Researcher: The target is an LTXXQ motif family protein from Flavobacteriaceae.

Target sequence: MKKIFFSTLFLFAISNVTFAQEKKEADAKTLAKAELNELVAEITLDNSLENGLYMLLVYKHDALAKATSDNERNAVYETMKSKLDGSLTPEQLKKLKSNKKLYENLIK

Starting nanobody, numbered sequentially along its chain: QLQLVESGGGLVQAGGSMRLSCAASGTENALWIGWHRQAPGKQRELVAKINSGGTYYDDSVKGRFTISRDNTKNTVYLQMNSLKVEDTAVYYCAALTLTPDDDDYWGQGTQVTVSS

Backbone model:
């Protein structure tokens, strides 16, 4: 009885950890797609840039979900700002920054 | 590994032409490859860049400079025509990536001097 109960509880705990990890990954992709959709509503992007920015946004949400300190979060924000700003033309970046809420949401 | 090596700089008379070359290996992860310049006492500024979707030029060089890429030689070119004294600068080739763990890559620079 105790042996079987411990085995069942252990397997249940392992399954819950795996499910939570899969849900976090799905959430990051969903959040990134929503943010990308808002971005492409403001700025015309070619396919290569759009795909690259999608993957960068997935990285952001995944990294923020794993971060445990302000230093780790700030490092993600700095990476996002550097990569996003560098990926756009000056004209595109000016347009994006005129929507301050969207720009900040893409970085943070 | 990504490496960038500039060549083709030097001295040229105003109104003249010059072509810069950037030998770029390992650039498959780069979003943009392009040229920046830094004049004495000024900050580094973007001149032109190219990706799979097109090109971008700073307004100060539009119509005079042309960026192009030869994938068979892994080389990016900057053709500079109708050169002006204010084009005098160190020109840097750069590769900009969206990969979060990769820093952007910069060449060592090549001097362009335009004499009047």
């Amino acid at each position: 009885m105790k042996k079987i109960f411990f085995s069942t509880l252990f397997l249940f705990a392992i399954s819950n950890v795996t499910f939570a990890q899969e849900k976090k990954e799905a959430d990051a992709k969903t959040l990134a797609k929503a943010e990308l959709n808002e971005l492409v509503a403001e700025i015309t992007l070619d396919n290569s840039l759009e795909n690259g920015l999608y993957m960068l946004l997935v990285y952001k949400h995944d990294a923020l979900a794993k971060a445990t300190s302000d230093n780790e979060r700030n490092a993600v924000y700095e990476t996002m700002k550097s990569k996003l700003d560098g990926s756009l033309t000056p004209e595109q970046l000016k347009k994006l920054k005129s929507n301050k809420k969207l720009y900040e949401n893409l970085i943070k | 590994q990504l490496q960038l090596v500039e060549s083709g700089g030097g001295l040229v008379q105003a109104g003249g032409s010059m072509r810069l070359s950037c030998a770029a290996s390992g650039t498959e992860n780069a979003l943009w490859i392009g040229w920046h310049r830094q004049a004495p006492g000024k900050q580094r500024e973007l001149v032109a860049k190219i990706n799979s979707g097109g090109t971008y030029y700073d307004d100060s060089v539009k119509g005079r400079f042309t960026i192009s890429r030869d994938n068979t030689k892994n080389t990016v070119y900057l053709q500079m025509n109708s050169l002006k004294v204010e084009d005098t600068a160190v020109y840097y080739c750069a590769a900009l990536t969206l990969t979060p763990d990769d820093d952007d890559y910069w060449g060592q620079g090549t001097q362009v001097t335009v004499s009047s």

Modeller: Every structure and binding effect discussed here is a computational prediction, not a measurement.

Researcher: With T99W in the binder's CDR3, what outcome for binding would you anticipate?

Modeller: A large predicted decline. T99 only grazes target K83, yet with tryptophan there, no reliable binding pose emerges. The bulky ring may not fit, or may distort the loop. The starting design remains the running best.

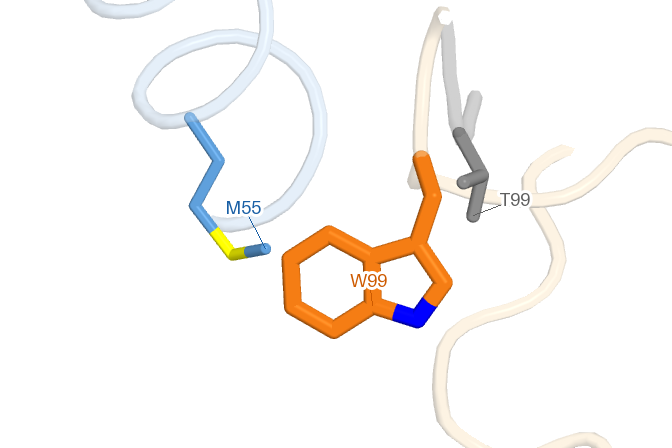
T99W beside target M55, with the old side chain in gray, the new one in orange and the target in blue. Dashes in these pictures mark polar contacts in a single prediction; the text goes by what most predictions agree on, which may be fewer bonds.

Researcher: True or false: relative to the running best, K49H in CDR2 would favor binding.

Modeller: False; it is predicted to disfavor binding severely. Binder K49 hydrogen bonds to the backbone of target G86 and L88, and the histidine variant cannot be placed with confidence. Lysine's long, positive side chain suits backbone carbonyls, which the shorter, mostly neutral histidine probably struggles to reach. K49 stays.

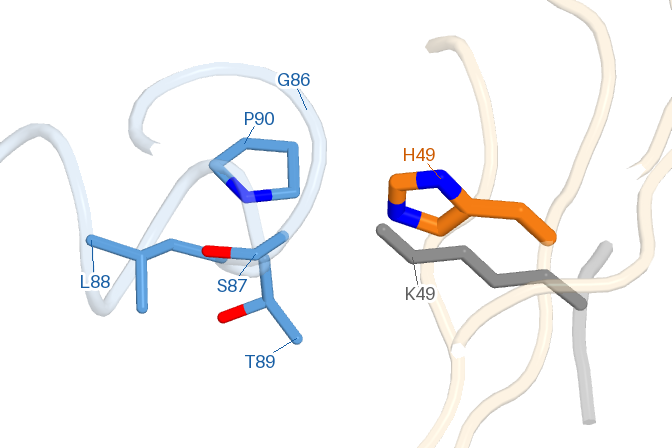
K49H with target G86, S87, L88, T89 and P90.

Researcher: Consider D102T in CDR3. Does it raise, lower, or preserve binding?

Modeller: It roughly preserves predicted binding. Both residues hydrogen bond to target K83 through their own backbone, which may be why the negative charge is dispensable. Binder L96 gains packing against target S87, without evident benefit. The mutation is not kept.

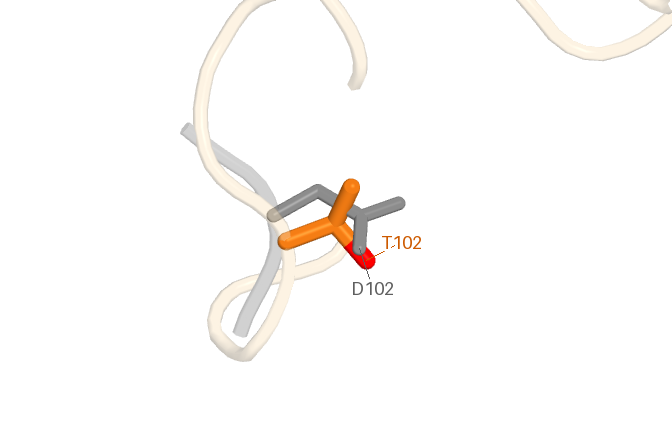
D102T in the binder.

Researcher: What consequence does T99E have for binding?

Modeller: Essentially none is predicted. The faint contact with target K83 becomes a hydrogen bond from E99's backbone, and binder L96 gains packing on target S87. However, binder D59 comes close to target E91, and repulsion between these acids may offset the gains. The running best is unchanged.

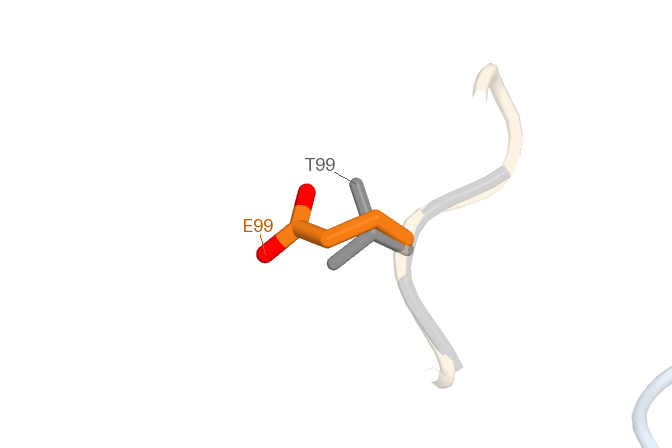
T99E in the binder.

Researcher: Can you tell me how binding shifts, if at all, with L31Y in CDR1?

Modeller: Predicted binding shifts upward. Leucine rests against target L49 and S87. Tyrosine keeps both contacts and also reaches target D46, packing against it and forming a hydrogen bond. A ring tipped with a hydroxyl seems well suited to a hydrophobic patch bordered by an acid. Meanwhile, binder L98 trades its contacts with target L53 and K83 for one with L49. This variant becomes the running best.

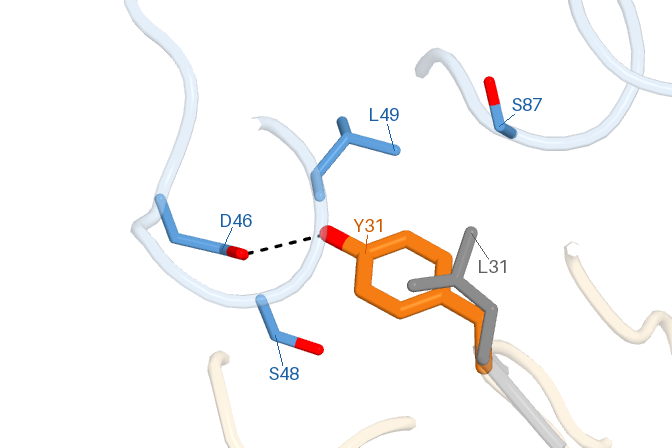
L31Y with target D46, S48, L49 and S87.

Researcher: What would you anticipate from D103P in CDR3?

Modeller: Essentially no change in predicted binding. Aspartate and proline alike only brush target K83, so there seems little to lose. A new hydrogen bond from binder D104 to target S82 brings no clear advantage, and D103 stays.

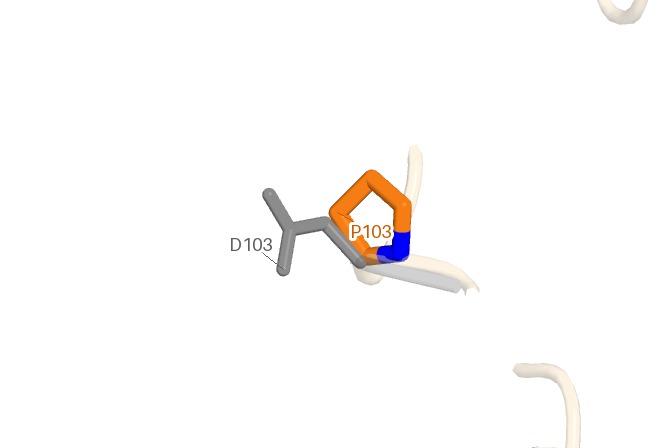
D103P in the binder.

Researcher: True or false: T99D would favor binding over the running best.

Modeller: False; modelled binding is about the same. In the running best, T99 already hydrogen bonds to target K83 through its backbone, and aspartate simply does likewise. The mutation is not adopted at this step.

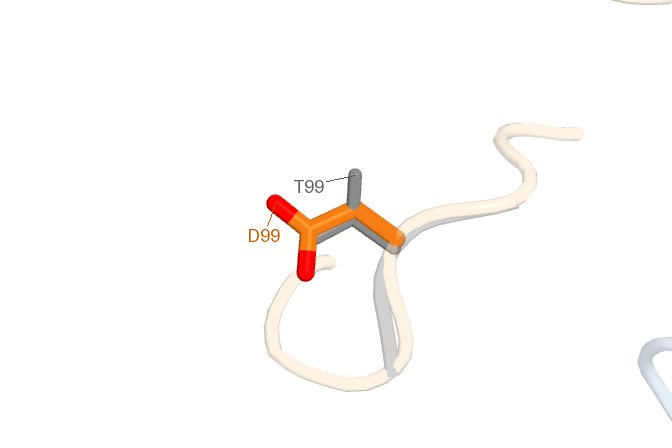
T99D in the binder.

Researcher: Consider T99P. Does it raise, lower, or preserve binding?

Modeller: It lowers predicted binding. Proline settles against G52, M55 and L56 on a target helix, but gives up the backbone bond to K83. Binder T97 also loses a hydrogen bond to K83, and binder P100 loses its packing on target L56 and Y59. Proline's constrained backbone probably reshapes the loop, costing more than the new packing returns. It is set aside.

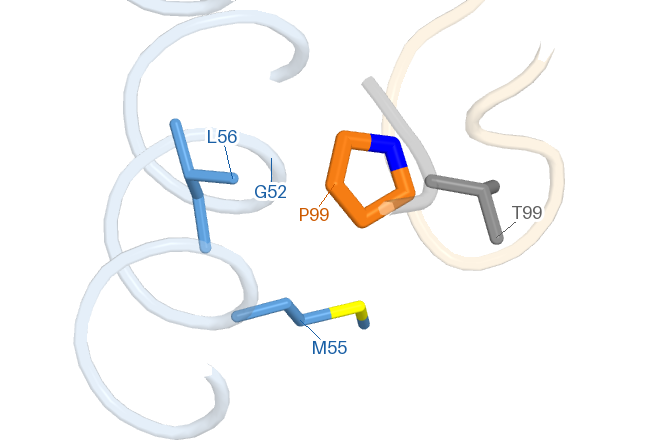
T99P with target G52, M55 and L56.

Researcher: What consequence does L96V in CDR3 have?

Modeller: Computed binding is practically unchanged. Leucine lies against target G86 and S87, while the shorter valine retains only G86. That suggests this position's contact with S87 matters little. L96 is retained.

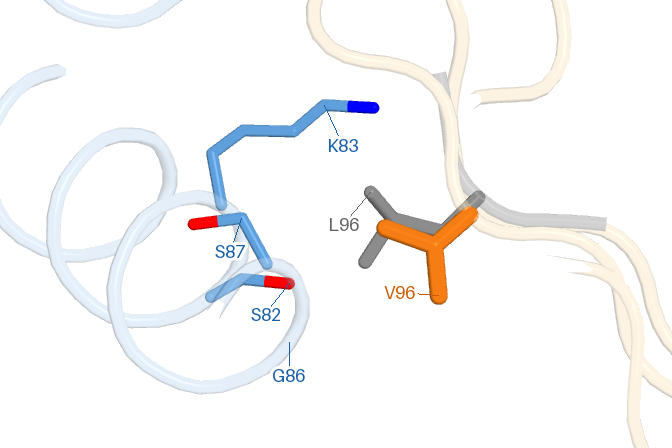
L96V with target S82, K83, G86 and S87.

Researcher: How does binding shift, if at all, with A30P, N51S and D102E together?

Modeller: It shifts upward in the prediction. Binder positions 30 in CDR1 and 51 in CDR2 have no persistent target contact before or after, and E102 keeps the backbone bond to target K83. The contacts change elsewhere: binder S52 and the backbone of G53 gain hydrogen bonds to target D46, Y31 gains packing on target S48, and binder D104 loses its salt bridge with K83.

The loops may be settling more favorably around D46, but no single mutation can take the credit. All three join L31Y in the running best.

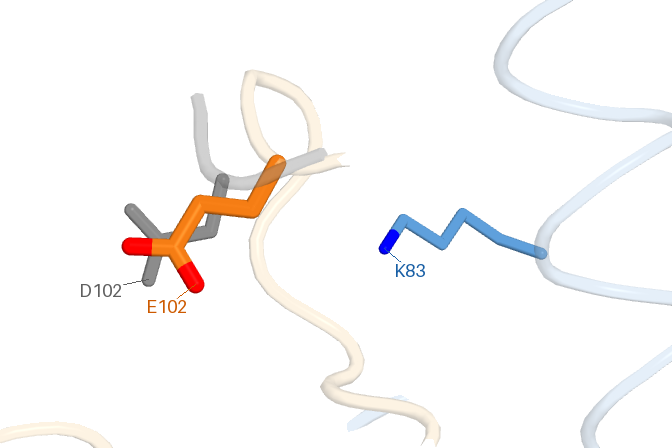
D102E with target K83.

Researcher: If you tried T99D on this running best, what would you anticipate?

Modeller: A predicted improvement, so D99 is carried forward. Both residues make the same backbone bond to target K83, and the contacts do not explain the gain. The mutation is neutral on the earlier running best, which suggests that its value depends on the surrounding sequence.

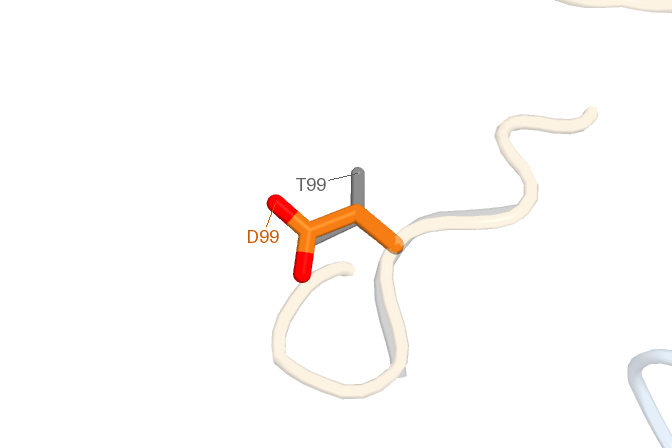
T99D in the binder.

Researcher: True or false: N29S in CDR1 would favor binding.

Modeller: False; binding is expected to be essentially unaffected. Neither asparagine nor serine engages the target consistently, so this swap between polar residues probably goes unfelt at the interface. N29 stays.

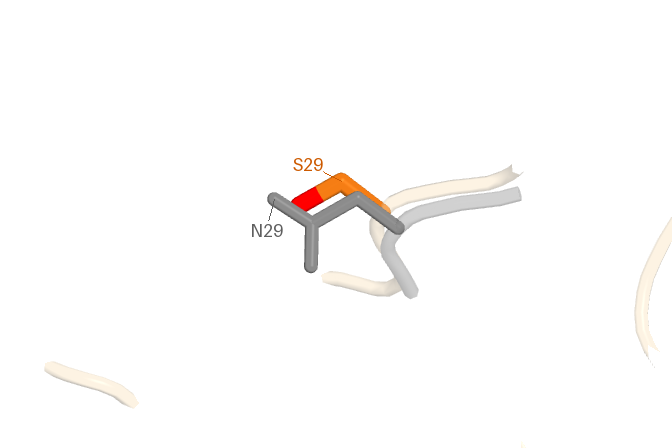
N29S in the binder.

Researcher: Consider K49Y, L96W and P100Y together. Do they raise, lower, or preserve binding?

Modeller: They lower predicted binding sharply. In the running best, K49 bonds to the backbone of target G86 and L88, L96 lies against G86, and P100 rests on target L56 and Y59. With large aromatics at all three positions, the complex has no dependable predicted arrangement. Losing lysine is a plausible cause, given K49H, but crowding or the loss of proline's rigidity could also contribute. None is kept.

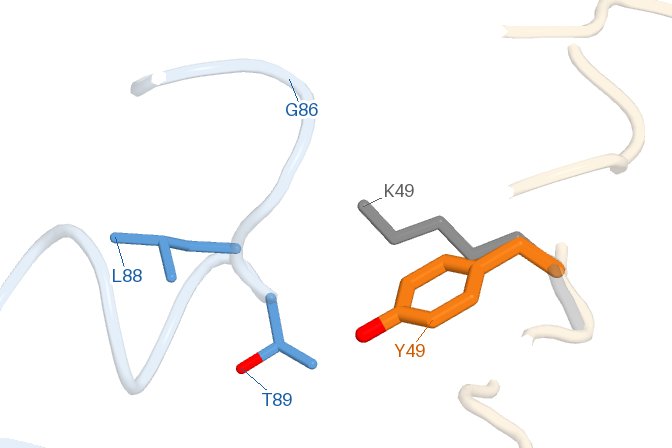
K49Y, overlaid on the earlier design's pose, with target G86, L88 and T89.

Researcher: What consequence do Y31S, L98D and D104M have together?

Modeller: Predicted binding becomes far weaker, and the binder's placement is uncertain. Y31 normally bonds to target D46 and packs against D46, S48 and L49, a span serine is unlikely to cover. Binder L98 sits against target L49 and G52, where aspartate would bring a charge to a nonpolar surface. Binder D104 only skims target K83. The first two mutations look more damaging chemically, but this step cannot separate the three. The running best stands.

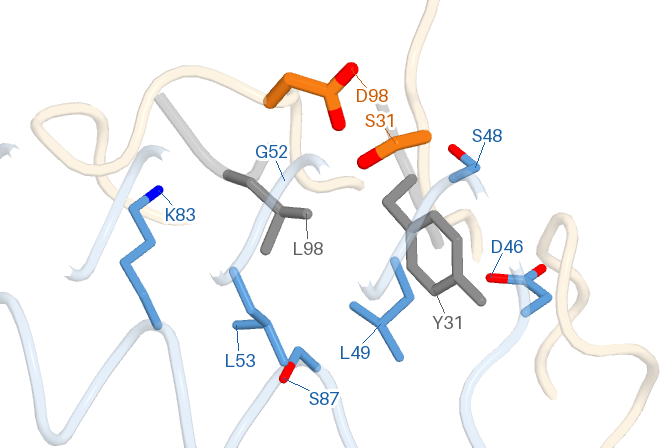
L98D and Y31S, overlaid on the earlier design's pose, with target D46, S48, L49, G52, L53, K83 and S87.

Researcher: Can you tell me how binding shifts, if at all, with G53K in CDR2?

Modeller: Modelled binding shifts downward. Glycine's backbone hydrogen bonds to target D46, whereas lysine merely leans against it. Binder S52 also loses its bond to D46, and binder W32 its packing on target T89. Despite the opposite charges, no salt bridge appears. Glycine may permit a backbone shape that lysine cannot easily adopt, and G53 stays.

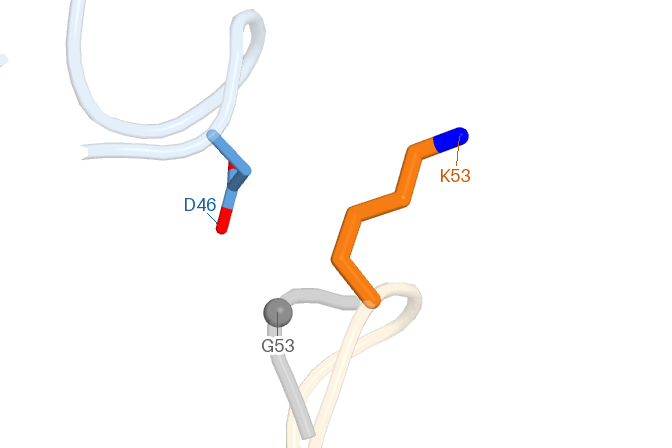
G53K with target D46.

Researcher: What would you anticipate from D103P on the current running best?

Modeller: Essentially no predicted change. As before, either residue makes only glancing contact with target K83, so the position appears to tolerate proline without benefiting. It is not carried forward.

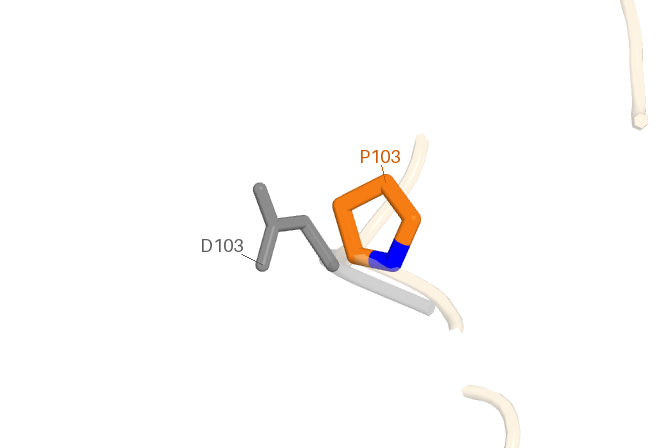
D103P in the binder.

Researcher: Which design is best overall?

Modeller: The one carrying A30P, L31Y, N51S, T99D and D102E. It is predicted to bind far better than the start, with a confidently modelled interface.

Its sequence: QLQLVESGGGLVQAGGSMRLSCAASGTENPYWIGWHRQAPGKQRELVAKISSGGTYYDDSVKGRFTISRDNTKNTVYLQMNSLKVEDTAVYYCAALTLDPDEDDYWGQGTQVTVSS

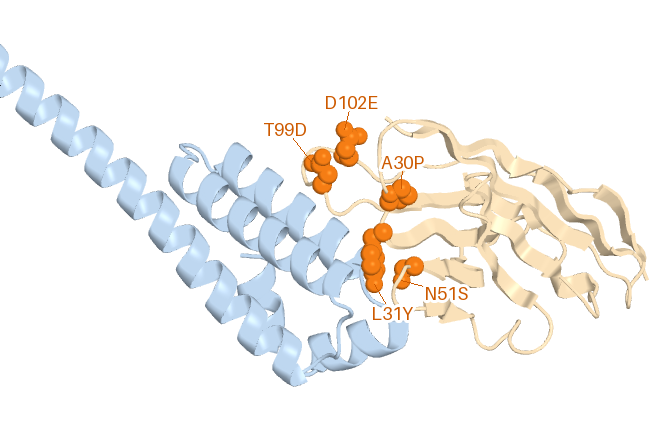
The final complex, with the target in pale blue, the binder in pale orange and side chains that differ from the start as orange spheres.

Researcher: What does this target want from a binder?

Modeller: The predictions favor hydrogen bond donors around target D46: a tyrosine at binder position 31, which also covers target S48 and L49, a serine at 52 and a glycine backbone at 53.

Along target G86 to P90, they favor a lysine at binder position 49 to reach the backbone. Binder W32 also bonds to that backbone, at S87, while binder L46, Y56 and L96 supply hydrophobic or aromatic packing. The roles of W32, L46, S52 and Y56 rest on modelled contacts alone, since none is mutated.

In CDR3, they favor nonpolar L98 and P100 against the target helix bearing L49, G52, L56 and Y59, with the backbones of binder positions 97, 99 and 102 bonding to target K83. Loop shape seems to matter more than a salt bridge to K83, and aspartate at 99 helps only in the later sequence.

The predictions argue against tryptophan or proline at binder position 99, histidine at 49 and lysine at 53. They also disfavor combining large aromatics at 49, 96 and 100, or shrinking 31 while putting an acid at 98 and methionine at 104.